Client: This site mixes exposed aromatic and aliphatic side chains with charged groups and loop backbone. How does a binder cover the greasy parts while satisfying the polar ones? The target is an OmpA-like domain-containing protein from Elusimicrobiota, and the binder is a nanobody.

Target: MKLRTFLLFLCSAALFACASSQKNDEDIPRPAKRDPVIDEQAKKNEKLYNQSEARMAKTLRLPAITYEFDSIRPPEYAYPFLDKVANVMKDKPSLHLIVEGHTDVLGTAEYNYWLGASRAAAMKAYLVSRGVNAERIRIHSYGKDRPLTLDNSSDGRRTNRRVEFSFTTRQWNSIY

Starting nanobody: EVQLVESGGGLVQAGGSLRLSCVASGIDVRKRNLAWYRQPPGNERDWVATIDDDLIGYADSVKGRFTVSRDNAKNTLYLQMNSLEPEDTATYYCWDVRNDIWGQGTLVTVSS

Computed backbone of the complex, before any changes:
């Protein structure tokens, strides 16, 4: 039941691409161009990047996993979700996963950057143990810098303690 | 009620070592996210180290010199500080992240 529902979410990837077209282009930063031009592998990757940019990268946002406290290890309820993510990735080799760690406001910026990175790394480690190639999973931490809410109550802090997941077809194993 | 009590601070010469203790009551250190912070004179508190289950993190400024550990029988968190530098001079605090409870602190002074 949940696995079939999860697969249907993947079939709606085009819908998220359309929804994400709402990006505000008033403040679009100029894309950084990758230019050490002398590297033949970099040239191939630049060409593929330009094609993907012209065609609009397809990205599907998945449900976030929230944490009760400053724990690092995935909460127990996350494991069935992670198993589904792993199975989908094994079935569709073109998918890559972005895993982004977030924290609440308590503690310093350095601590929270480490905590978010550790949460994202723990999710990746589990997915790798389930058979997903590590190079298809990129992790990042925002620490406390990207809150979903500025509400400082216990409920607001719980909302911010999360790991976010996105599928994408963009390749990023790289040149470097 | 949760209490954290730090001890082991003192005056030490640069290059020396100290071990700080944080004795907990009202919580079980085995499963708790506990952190060491320090406050240099006239400055904000800085993160030093954290232990959560078997996962340990260190601030870049102390990696390789400081080691955090626990003694579950004594319900105590330790911070072993080696190769101390004058920049390590601070009041050191133990923090129970879940309850947002701090100890009273223990002063470490590193002389050159």

Consultant: Every structure and binding outcome here comes from computation rather than experiment. Numbering is sequential along each chain, with no antibody scheme.

The target offers a helical face bearing Glu110, Tyr111 and Trp114, beside loops spanning Phe69 to Arg73 and Leu106 to Thr108. The nanobody meets these with all three CDR loops and part of its framework. Each variant is compared with the parent sequence, meaning the best design so far, and only improvements carry forward.

Client: So if I introduce Asp100 to Val in the nanobody, does predicted binding go down?

Consultant: Yes, it drops sharply. Asp100, in CDR3, only grazes the target's Leu106. Valine might seem a natural partner for leucine, but the variant has no reliable modelled pose. That faint contact doesn't explain so large a loss.

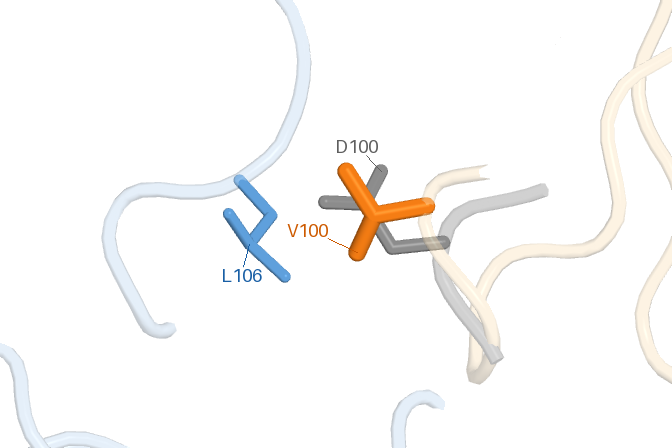
Asp100 to Val is overlaid on the parent's pose near target Leu106, with the old side chain gray, the new one orange and the target's residues blue. Here and below, any dashes link polar atoms that lie close in one sampled model; the discussion ignores those that don't recur across predictions.

Client: Should Asp53 to Asn be considered a gain-of-binding variant?

Consultant: No, it is predicted to lose binding. Asp53 in CDR2 forms a salt bridge with the target's Arg73. Asparagine has a similar shape but no charge, and the variant's placement becomes uncertain, so the charge probably matters.

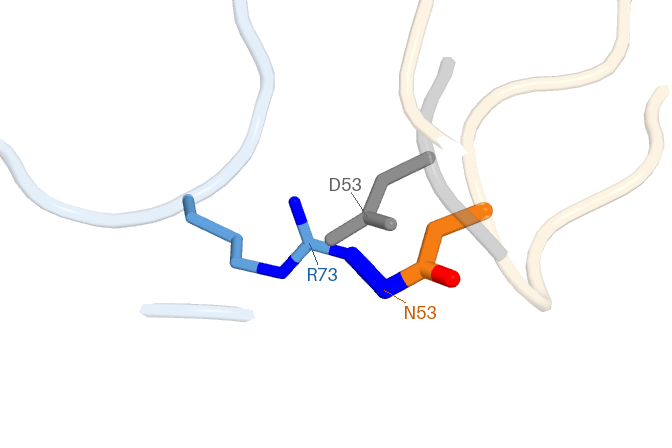
Asp53 to Asn is shown beside target Arg73.

Client: Is binding to the target enhanced by the Gly57 to Asp variant?

Consultant: No, predicted binding is greatly diminished. Gly57 in CDR2 lies at the edge of the target's Trp114, and with aspartate no convincing complex emerges. There may be little room for a side chain, or the backbone may need glycine's flexibility.

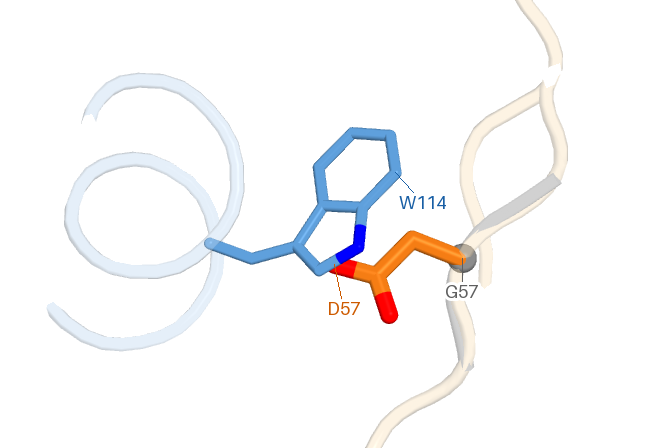
Gly57 to Asp is overlaid on the parent's pose near target Trp114.

Client: How would you characterise the impact of Arg98 to Gln on the bound state?

Consultant: The modelled bound state is strongly destabilised. Arg98 in CDR3 rests against the target's Phe69, whereas the glutamine variant cannot be placed with confidence. Arginine's long chain and flat, positive tip suit aromatic rings, which a shorter, neutral amide may fail to match.

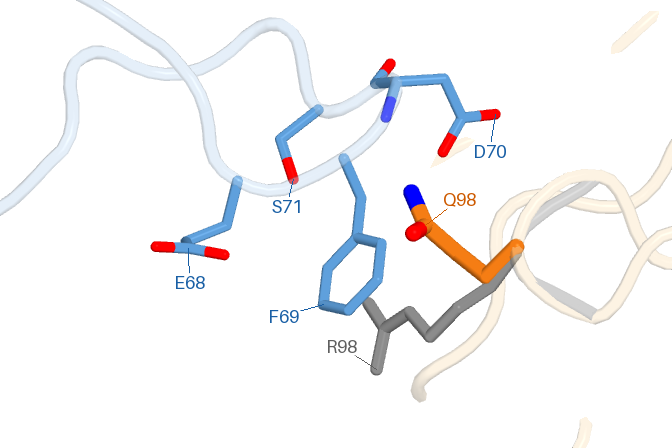
Arg98 to Gln is overlaid on the parent's pose near target Glu68, Phe69, Asp70 and Ser71.

Client: Imagine a binder that differs from the parent sequence only by Thr50 to Val. How would its affinity compare?

Consultant: Its predicted affinity is lower. Thr50 in CDR2 sits against the target's Tyr111 and Trp114, and valine leaves the pose in doubt. The two residues are nearly the same size, so I infer that threonine's hydroxyl is useful, although no hydrogen bond to the target is apparent.

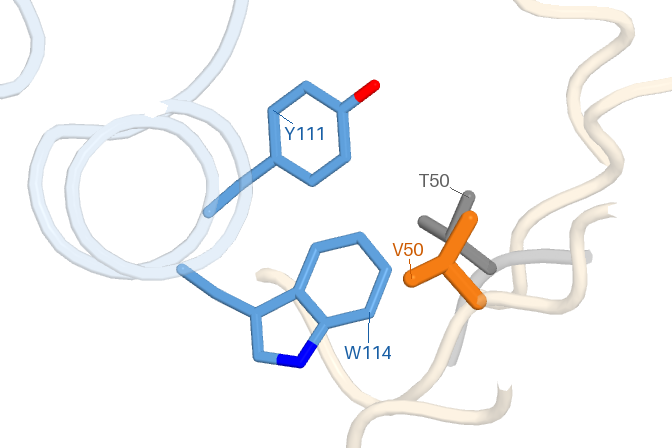
Thr50 to Val is shown with target Tyr111 and Trp114.

Client: And if I introduce Thr50 to Ile, does binding go down?

Consultant: Yes, predicted binding falls steeply. Threonine's fit against the two target rings gives way to no dependable arrangement. Isoleucine removes the hydroxyl and adds bulk, so crowding may compound the problem seen with valine.

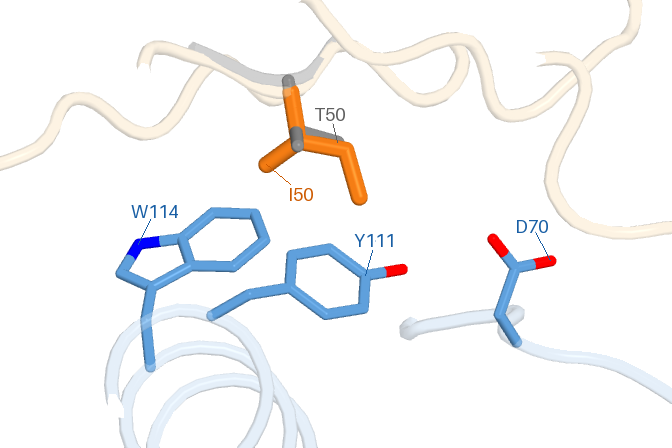
Thr50 to Ile is overlaid on the parent's pose near target Asp70, Tyr111 and Trp114.

Client: Does Gly57 to Asn count as a gain-of-binding variant?

Consultant: No, the computed loss is large. Glycine's light touch on the target's Trp114 is again replaced by an uncertain pose. Since asparagine is neutral, charge alone is unlikely to explain the aspartate result. Limited space or backbone geometry would fit both.

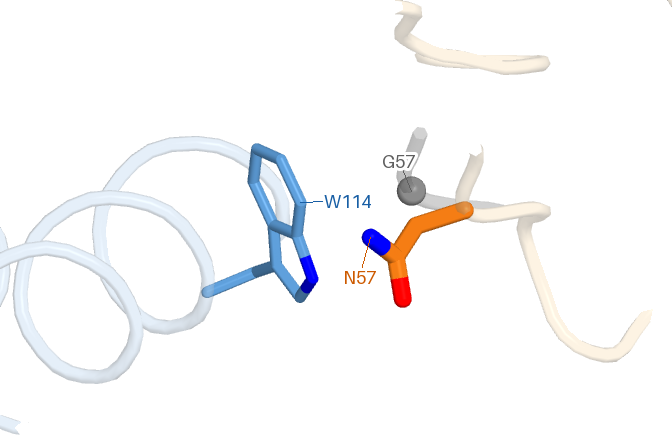
Gly57 to Asn is shown beside target Trp114.

Client: Is binding enhanced by Asn33 to Phe?

Consultant: No, it is predicted to be much weaker. Asn33 in CDR1 nestles against the target's Asp70 and hydrogen-bonds to both its backbone and side chain. The phenylalanine variant finds no credible pose, plausibly because a bulky ring cannot supply those bonds.

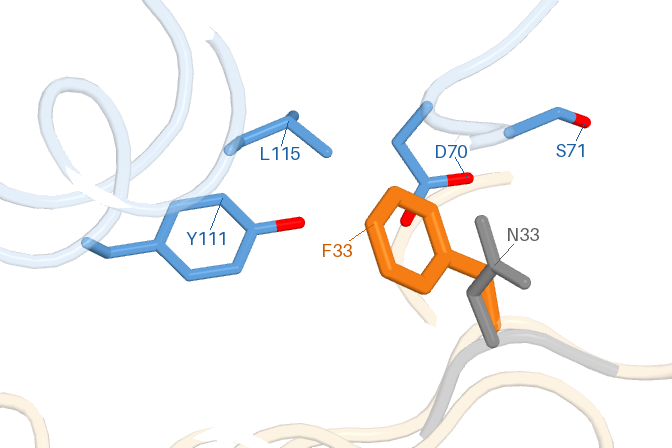
Asn33 to Phe is overlaid on the parent's pose near target Asp70, Ser71, Tyr111 and Leu115.

Client: What does Leu55 to Val do to the bound state?

Consultant: It stabilises the modelled bound state, and Val55 joins the parent sequence. Leucine at this CDR2 position contacts the target's Ile72, while valine contacts both Ile72 and Trp114. The shorter side chain, branched near the backbone, may settle more neatly against the pair.

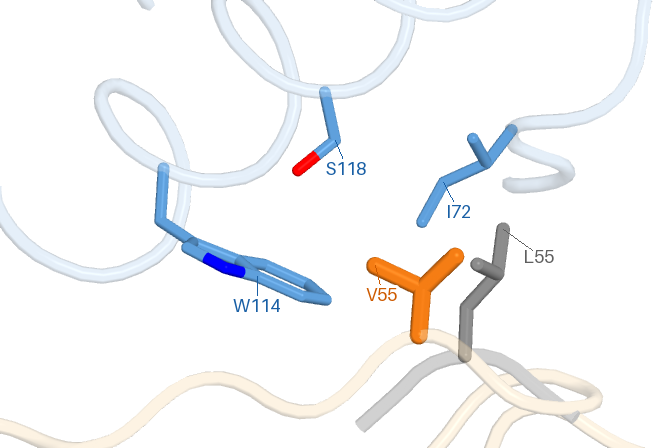
Leu55 to Val is shown with target Ile72, Trp114 and Ser118.

Client: Imagine changing only Arg30 to Ser in that new parent. How would affinity compare?

Consultant: Expected affinity is roughly unchanged, so Arg30 stays. Neither residue makes a lasting contact with the target from this CDR1 position, which probably explains why losing a large, charged side chain matters so little.

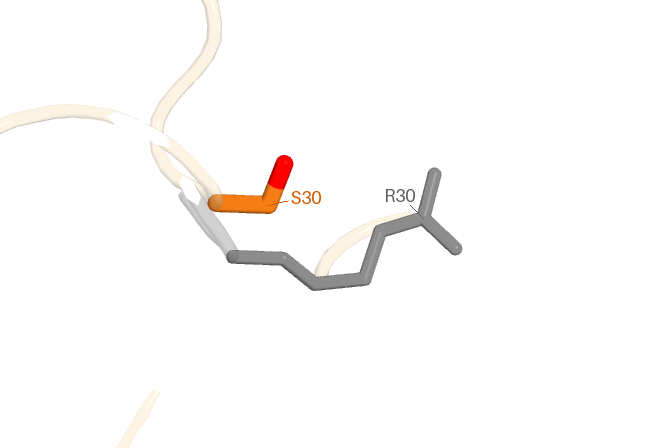
Arg30 to Ser is shown with no target residue close enough to draw.

Client: If I introduce Thr50 to Ile with Val55 now present, does binding go down?

Consultant: Yes, the predicted drop is again large. Thr50 still lies against the target's Tyr111 and Trp114 in the parent, and isoleucine again yields no trustworthy complex. Shortening residue 55 apparently does nothing to accommodate it.

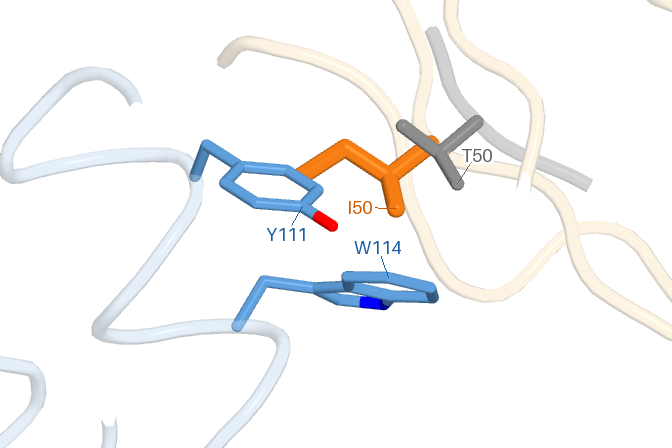
Thr50 to Ile is overlaid on the parent's pose near target Tyr111 and Trp114.

Client: Should Trp95 to Tyr be considered a gain-of-binding variant?

Consultant: No, it loses predicted binding. In this parent, Trp95 of CDR3 lies against the target's Gly107. Tyrosine keeps no steady contact, and the nanobody's Tyr37 also loses its packing against target Thr108. The broader tryptophan ring may help seat that whole target loop.

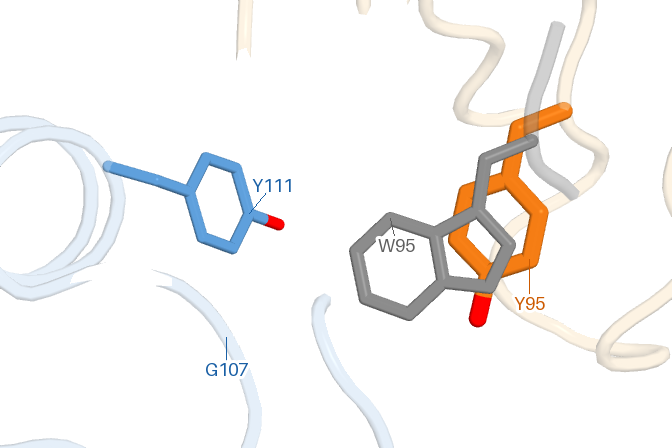
Trp95 to Tyr is shown with target Gly107 and Tyr111.

Client: Is binding enhanced by the Val97 to Pro variant?

Consultant: Yes, predicted binding is enhanced, and Pro97 is carried forward. Both residues touch the target's Asp70 from CDR3. The nanobody's Asn33 actually loses its packing and side-chain hydrogen bond with Asp70, so the contacts don't explain the gain. Proline restricts the backbone and might hold CDR3 in a suitable shape.

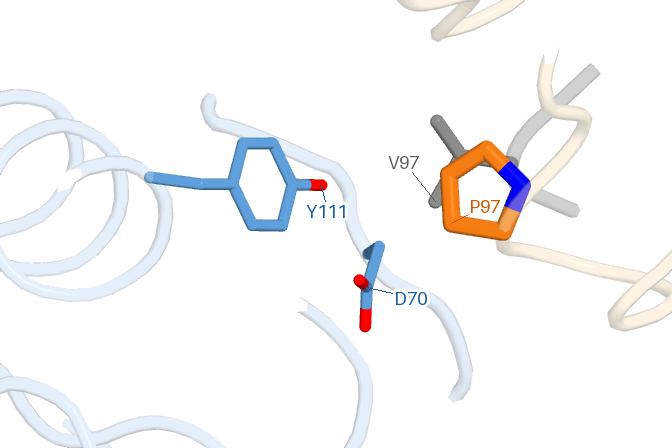
Val97 to Pro is shown with target Asp70 and Tyr111.

Client: How would you characterise the impact of Thr50 to Tyr on the bound state?

Consultant: The computed bound state is severely destabilised. Tyrosine could in principle stack with the target's Tyr111 and Trp114, which threonine already touches, but no well-defined pose results. Together with valine and isoleucine, this suggests a tight space suited to a small, polar residue.

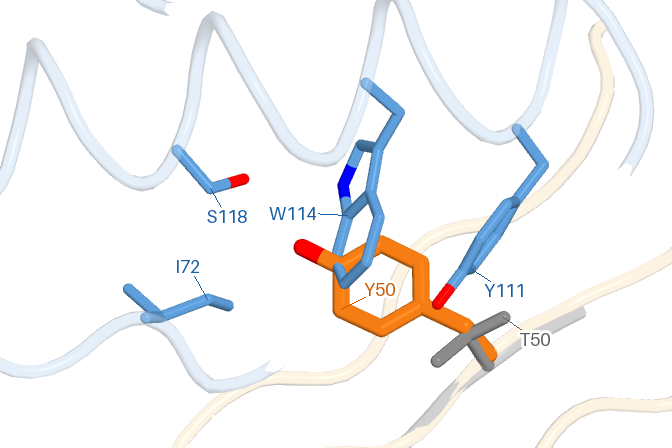
Thr50 to Tyr is overlaid on the parent's pose near target Ile72, Tyr111, Trp114 and Ser118.

Client: Suppose the only difference from the parent sequence is Val55 to Thr. How would affinity compare?

Consultant: Predicted affinity is comparable, and Val55 stays. Threonine has valine's branched shape and keeps the contacts with the target's Ile72 and Trp114. Shape seems to matter more than polarity here, unlike at position 50, where these two residues are not interchangeable.

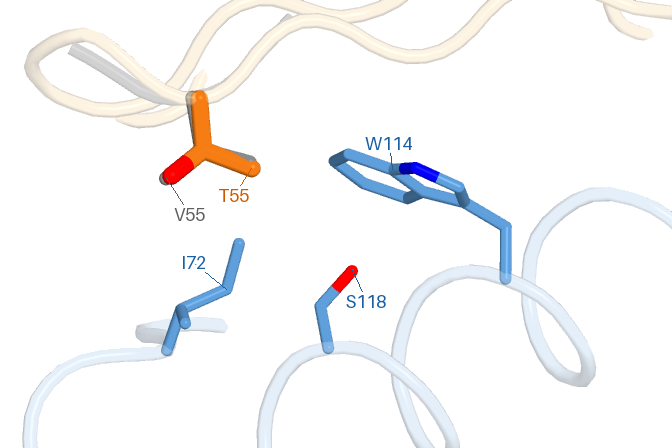
Val55 to Thr is shown with target Ile72, Trp114 and Ser118.

Client: So if I introduce Asn33 to Gln, does binding go down?

Consultant: No, predicted binding goes up, and Gln33 enters the parent sequence. In this background, both amides hydrogen-bond to the target's Asp70 backbone and to its Tyr111. With the partners unchanged, the reason is unclear, though glutamine's extra methylene may allow better bond geometry.

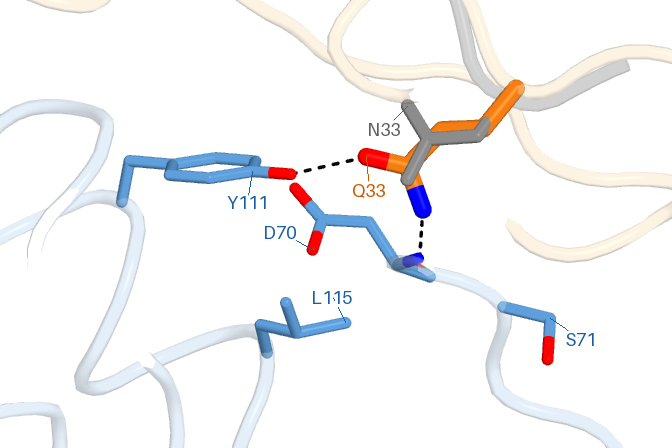
Asn33 to Gln is shown with the old binder overlaid on the new pose, near target Asp70, Ser71, Tyr111 and Leu115.

Client: Would you call Asp52 to Leu a gain-of-binding variant?

Consultant: No, it is predicted to lose a great deal of binding. Asp52 in CDR2 touches the target's Ile72 and hydrogen-bonds to its backbone. Leucine spreads across target Asp70, Ser71 and Ile72, but loses that bond.

Other contacts shift too. The nanobody's Asp53 gains hydrogen bonds to the backbone of target Ile72 and Arg73, plus packing against Arg73. Meanwhile its Gln33 loses the bond to the target's Asp70 backbone, and its Asp100 loses contact with target Leu106. The new contacts apparently cannot repay the disruption of the original arrangement.

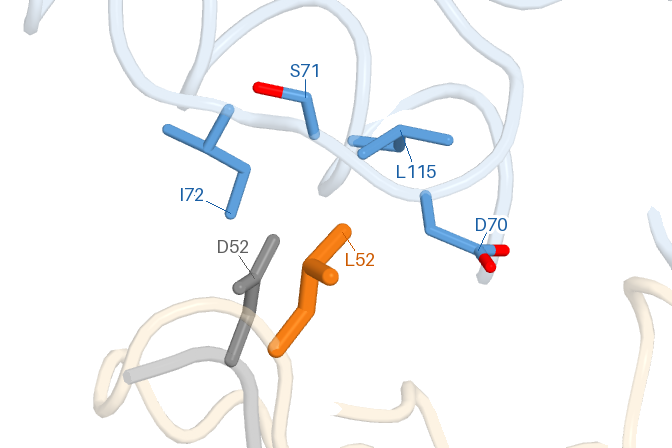
Asp52 to Leu is shown with target Asp70, Ser71, Ile72 and Leu115.

Client: Which design comes out best overall?

Consultant: The one with three mutations: Leu55 to Val, Val97 to Pro and Asn33 to Gln. Its predicted binding is far better than the starting nanobody's, and its interface is modelled with confidence.

Final nanobody: EVQLVESGGGLVQAGGSLRLSCVASGIDVRKRQLAWYRQPPGNERDWVATIDDDVIGYADSVKGRFTVSRDNAKNTLYLQMNSLEPEDTATYYCWDPRNDIWGQGTLVTVSS

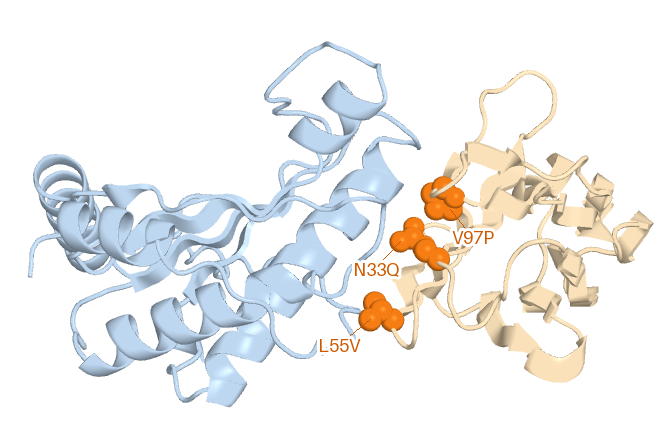
The whole final complex shows the target in pale blue and the binder in pale orange, with the changed side chains Gln33, Val55 and Pro97 as orange spheres.

Client: What does this target want from a binder, then?

Consultant: The predictions favour close packing on the helix and specific polar partners along the loops. Over the target's Tyr111 and Trp114, that means a small, polar Thr50, with Gly57 nearby. Framework Trp47 also covers those rings, while Tyr37 and Asp60 hydrogen-bond to the target's Thr108 and Glu110 respectively, although no variant tests these three.

Along the target loop from Phe69 to Arg73, the predictions favour an amide at binder position 33, preferably glutamine, with Asp52 bonding to the backbone, Asp53 pairing with Arg73 and Arg98 lying against Phe69. Position 55 suits a compact, branched valine or threonine, and position 97 suits proline. Beside the target's Leu106 and Gly107, Trp95 and Asp100 are worth keeping.

They disfavour adding a side chain at 57, removing the charge at 53 or 98, and shrinking the ring at 95. Above all, they argue against trading polar residues for greasier ones at 33, 50, 52 or 100, however hydrophobic the neighbouring target surface looks.